The target is a Cupin domain-containing protein from Pseudomonadota.

Target sequence: MSEPASTGSTSAPSAAASRTPGAKRAGPGEHLFELATVNHMLGGPDYSSANGSCVEGDRMIVALMRMPVGTGAEPHSHPNEQWIYLLEGACRATIAGKQLEAKAGSLLYIPADAVHAIKVTSDHDVVFFTVKDASHNLFGIKA

Starting antibody Fv, with heavy (HC) and light (LC) chains each numbered sequentially: VH: EVQLQQSGPELVQPGASVKISCKTSGYTFTDSPMHWVKQSHGKSLEWIGGIKVRSDETSYKQSFKDKATLTVDKSSSTAYMELNSLTSEDSAVYYCATLAFDYWGQGTLVTVSA VL: DILLTQSPAILSVSPGERVSFSCRASQSIRQFVHWFQQRINGSPRLLIEYATIRLSGIPSRFSGSGSGTDFTLTINSVESEDIADYYCQQDKSPRQTFGSGTKLEIK

Every structure and outcome here is a computational prediction, with no experiment to confirm it.

## HC Arg54 and LC Tyr50

Does a variant with HC p.Arg54Tyr and LC p.Tyr50Asp gain or lose affinity? It loses predicted affinity against the parent, the best design so far, which here is the starting antibody. Neither can be placed reliably on the target, so contacts offer no explanation.

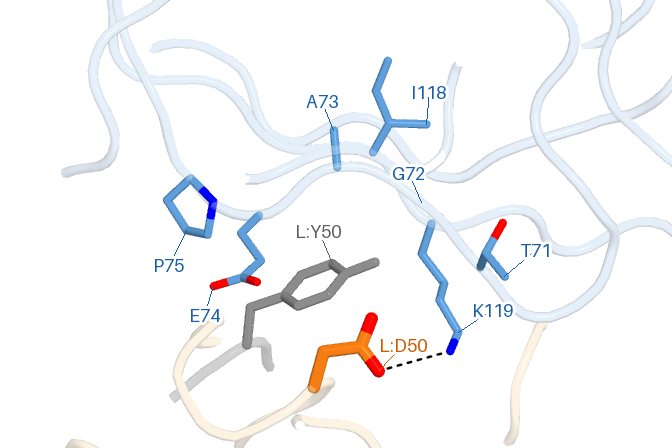
LC p.Tyr50Asp with target Glu74, Pro75 and Lys119, showing the old side chain in gray, the new one in orange and the target in blue. Only one of the repeated predictions is pictured each time, with dashes for its possible hydrogen bonds; the text goes by what most predictions agree on, which may be fewer bonds.

## HC Asp102

How would HC p.Asp102Glu change engagement with the target? It greatly strengthens predicted engagement, and this variant becomes the parent. An uncertain pose gives way to a defined one, in which HC Glu102 rests against target Arg92, forms a salt bridge with it and hydrogen-bonds to target Gln99. Glutamate keeps aspartate's charge but is one carbon longer. That reach probably makes the difference, despite the like charge of nearby target Glu101.

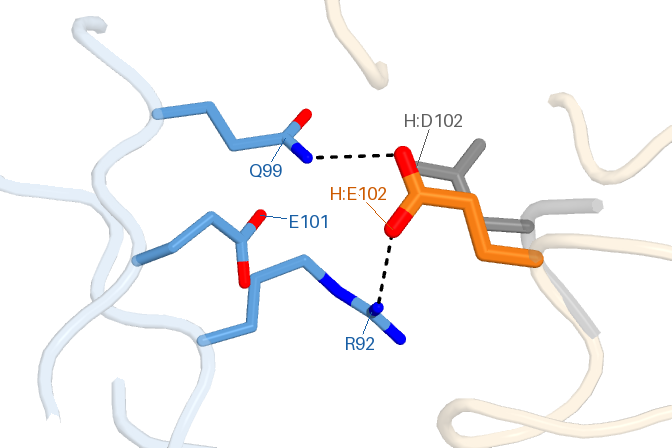
HC p.Asp102Glu with target Arg92, Gln99 and Glu101.

## HC Lys52 and Val53

Briefly, what do HC p.Lys52Leu and HC p.Val53Pro do to binding? They severely impair it in the model, so the parent stays. HC Leu52 still touches target Asp123 but offers that acid no positive charge. Proline has no backbone NH, and position 53 trades its backbone hydrogen bond to Asp123 for simple packing. Either replacement could be responsible.

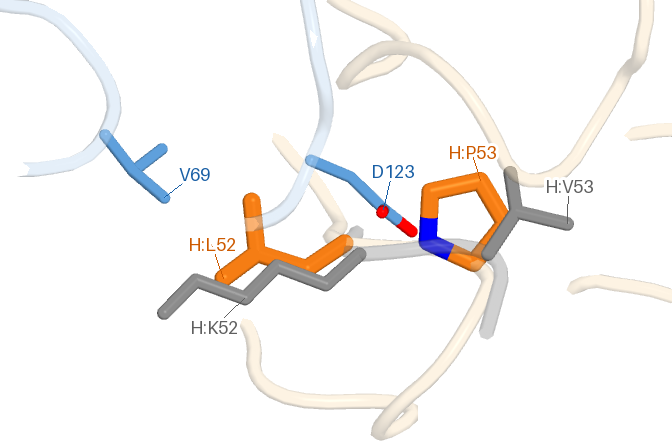
HC p.Lys52Leu and p.Val53Pro with target Val69 and Asp123.

## LC Tyr50 and Leu55

What is the binding outcome of LC p.Tyr50Leu with LC p.Leu55His? Predicted binding is impaired, and neither is kept. The tyrosine lies across target Ala73 to Pro75 and Ala117 to Lys119, hydrogen-bonding to the Ile118 backbone. Leucine, lacking both ring and hydroxyl, only grazes this patch. LC His55 gains a hydrogen bond to target Gln99, while HC Glu102 loses its own.

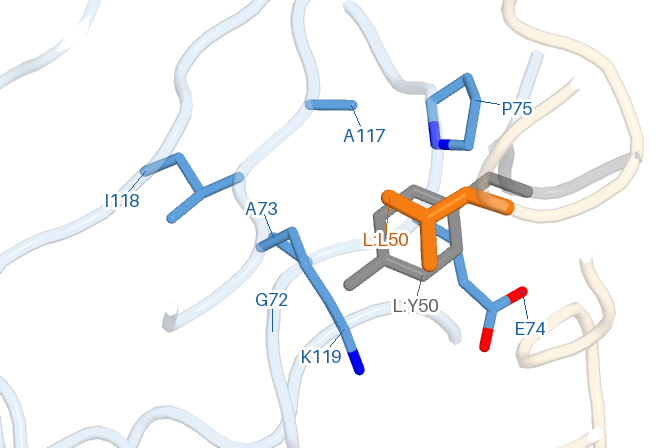
LC p.Tyr50Leu with target Gly72 to Pro75 and Ala117 to Lys119.

## LC Gln31

Does the LC p.Gln31Val variant gain or lose affinity? It loses a great deal of predicted affinity and is dropped. Valine still touches target Glu74, but the backbone hydrogen bond to that residue disappears, as does contact with target Lys142. A short side chain branched near the backbone may both lack reach and shift the loop.

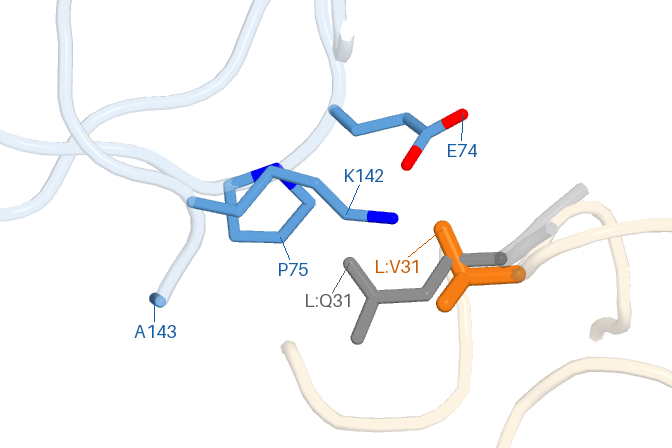
LC p.Gln31Val with target Glu74, Pro75 and Lys142.

## LC Arg30 and Asp91

How would LC p.Arg30Gln and LC p.Asp91Thr change engagement? They sharply weaken modelled engagement, and the parent stands. In the parent, LC Arg30 forms a salt bridge with target Glu74, and LC Asp91 with target Lys119. With both neutralized, no reliable pose emerges. This suggests that charge pairing matters, without revealing which pair matters more.

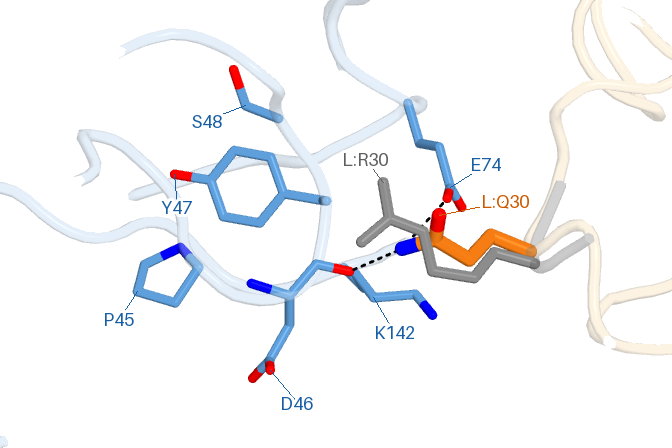
LC p.Arg30Gln with target Asp46, Glu74 and Lys142.

## HC Glu102 and LC Asp91

In short, what do HC p.Glu102Leu and LC p.Asp91Tyr mean for binding? They are predicted to impair it badly and are discarded. Leucine still leans on target Arg92, but without the salt bridge or the hydrogen bond to target Gln99. Tyrosine replaces the salt bridge to target Lys119 with packing and a hydrogen bond. Taken together, these neutral contacts seem a poor substitute for opposite charges.

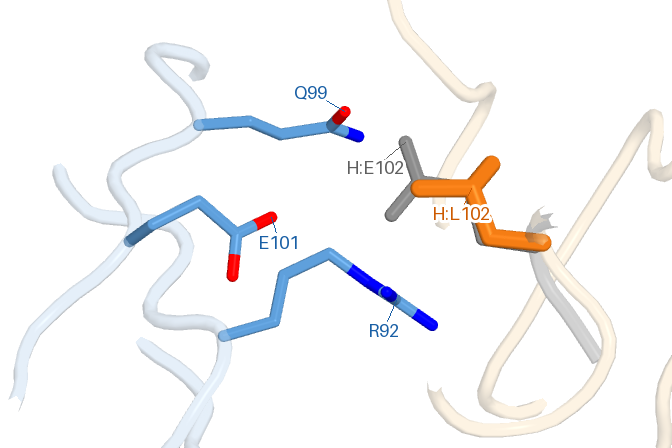
HC p.Glu102Leu with target Arg92, Gln99 and Glu101.

## HC Thr30

How does binding fare with HC p.Thr30Arg? Predicted binding is essentially unchanged, so the parent stays. Like threonine, arginine only brushes target Asp123, and its charge finds no salt bridge. Extra packing elsewhere brings no clear benefit.

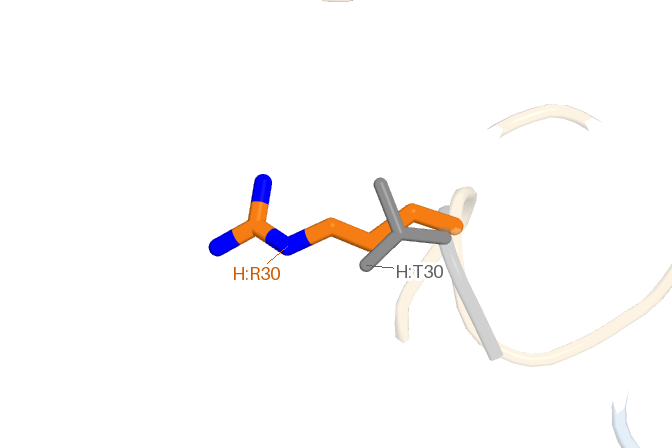
HC p.Thr30Arg, with no target residue close enough to draw.

## LC Gln31 and Phe32

Does affinity rise or fall with LC p.Gln31Met and LC p.Phe32Asn? Predicted affinity rises greatly, and both join HC Glu102 in the new parent. Methionine keeps the backbone hydrogen bond to target Glu74 and the contact with target Lys142, and also reaches target Pro75. Like glutamine, and unlike valine, it is long and flexible. Asparagine hydrogen-bonds to Glu74 where phenylalanine merely touched it, which plausibly suits an acid better.

Nearby, LC Arg30 gains a hydrogen bond to the backbone of target Asp46, while LC Tyr50 loses its bond to target Ile118. Neither replacement can take the credit alone.

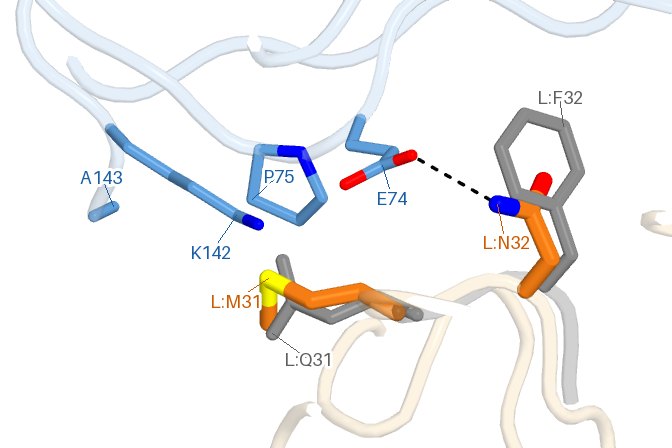
LC p.Gln31Met and p.Phe32Asn with target Glu74, Pro75 and Lys142.

## LC Leu55

How would LC p.Leu55Asp change engagement? It weakens predicted engagement, so leucine stays. Aspartate hydrogen-bonds to target Gln99, which leucine hardly reaches, but HC Glu102 loses its bond to that residue. Histidine brought the same exchange, suggesting that these polar side chains compete with an existing partner. Contacts around LC Tyr50 shift too.

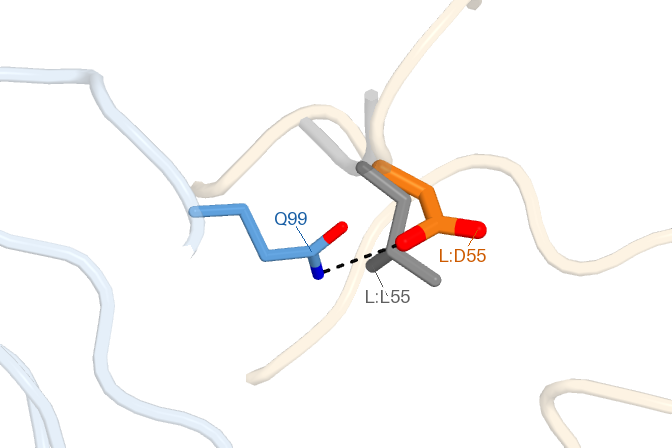
LC p.Leu55Asp with target Gln99.

## HC Ser32

Briefly, what does HC p.Ser32Arg do to binding? It has little predicted effect and is not kept. Serine hydrogen-bonds to the backbone of target Thr121, and arginine bonds to the same residue, apparently gaining nothing from its size or charge.

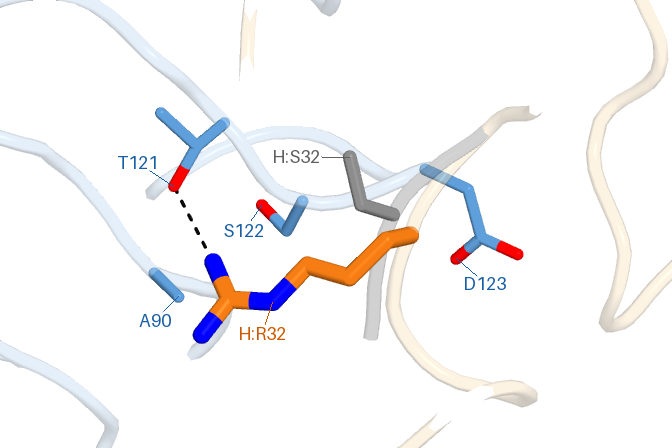
HC p.Ser32Arg with target Thr121, Ser122 and Asp123.

## HC Arg54

What is the binding outcome of HC p.Arg54His? Computed binding is about the same, and arginine stays. Histidine gives up the packing against target Asp123 and His124 and the hydrogen bond to His124, yet keeps the backbone hydrogen bond to Asp123. The arginine's side-chain contacts therefore look dispensable.

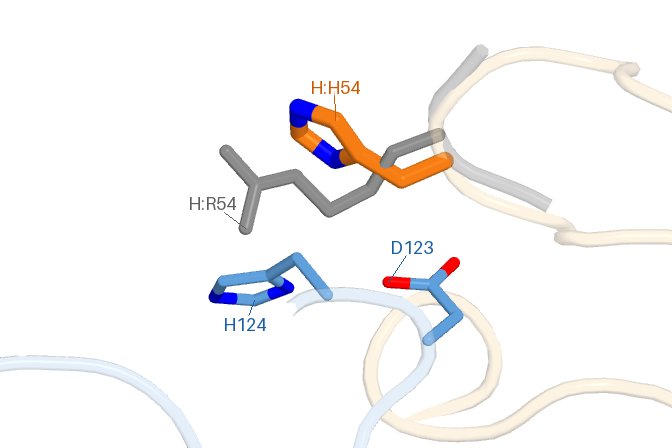
HC p.Arg54His with target Asp123 and His124.

## HC Arg54 and LC Tyr50 revisited

Does a variant with HC p.Arg54Asn and LC p.Tyr50Asn gain or lose affinity? It suffers a large predicted loss and is dropped. HC Asn54 keeps the same backbone bond as the tolerated histidine. LC Asn50, however, touches only target Pro75, losing the rest of tyrosine's broad footprint and its hydrogen bond to the backbone of target Gly72. The missing tyrosine is the likelier cause, though this pair does not isolate it.

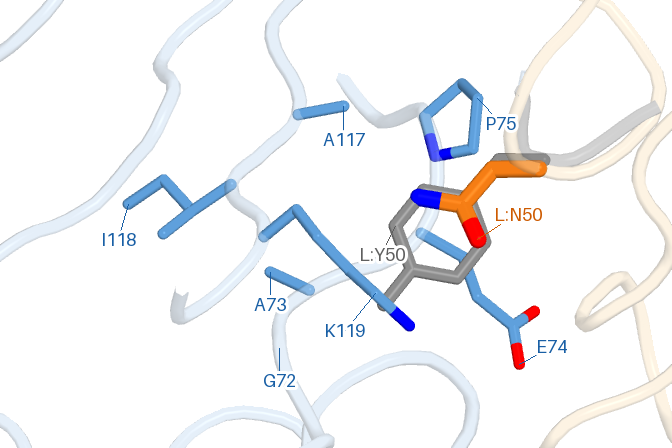
LC p.Tyr50Asn with target Gly72 to Pro75 and Lys119.

## HC Asp31 and Ser32

How would HC p.Asp31Gly and HC p.Ser32Gly change engagement? They leave predicted engagement roughly unchanged, and the parent remains. Hydrogen bonds to the backbones of target Asp123 and Thr121 give way to glancing contact, so those bonds seem to contribute little.

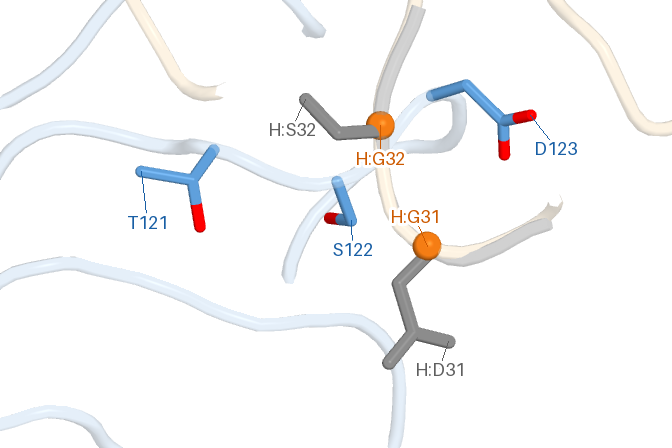
HC p.Asp31Gly and p.Ser32Gly with target Thr121, Ser122 and Asp123.

## HC Leu99 and LC Arg30

In short, what do HC p.Leu99Thr and LC p.Arg30Tyr do to binding? They impair it in the model, and neither is kept. Threonine retains the backbone hydrogen bond to target Arg92 and adds contact with target Thr121, although HC Glu102 no longer packs against Arg92. Tyrosine only skims the surface, giving up arginine's salt bridge to target Glu74 and hydrogen bond to target Asp46. The lost charge is a plausible cause, but either replacement may contribute.

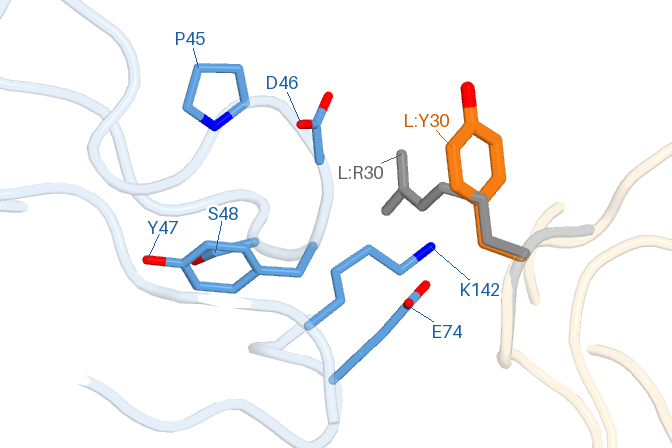
LC p.Arg30Tyr with target Asp46, Glu74 and Lys142.

## What this target wants

The best design carries HC p.Asp102Glu, LC p.Gln31Met and LC p.Phe32Asn. It has a confidently modelled interface and is predicted to bind far better than the starting antibody.

Its sequence: VH: EVQLQQSGPELVQPGASVKISCKTSGYTFTDSPMHWVKQSHGKSLEWIGGIKVRSDETSYKQSFKDKATLTVDKSSSTAYMELNSLTSEDSAVYYCATLAFEYWGQGTLVTVSA VL: DILLTQSPAILSVSPGERVSFSCRASQSIRMNVHWFQQRINGSPRLLIEYATIRLSGIPSRFSGSGSGTDFTLTINSVESEDIADYYCQQDKSPRQTFGSGTKLEIK

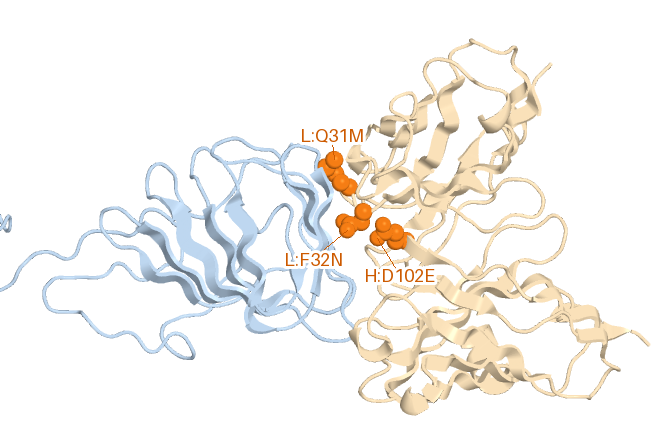
The whole final complex, with the target in pale blue, the binder in pale orange and side chains that differ from the start as orange spheres.

The predictions favor opposite charges with enough reach. The clearest case is glutamate at HC 102, facing target Arg92 and Gln99. Paired replacements also support keeping aspartate at LC 91 for target Lys119 and arginine at LC 30 for target Glu74.

Around target Glu74 and Pro75, they favor a long, flexible side chain at LC 31 together with a small hydrogen-bonding one at LC 32. The broad ring of LC Tyr50 also looks worth keeping, though it is never replaced alone. By contrast, HC 30 to 32 and HC 54 tolerate some change without clear gain.

The predictions argue against neutralizing the salt bridges, placing valine at LC 31, or adding a polar rival for target Gln99 at LC 55. They also disfavor leucine and proline together at HC 52 and 53, where a positive charge and a free backbone NH appear to suit target Asp123.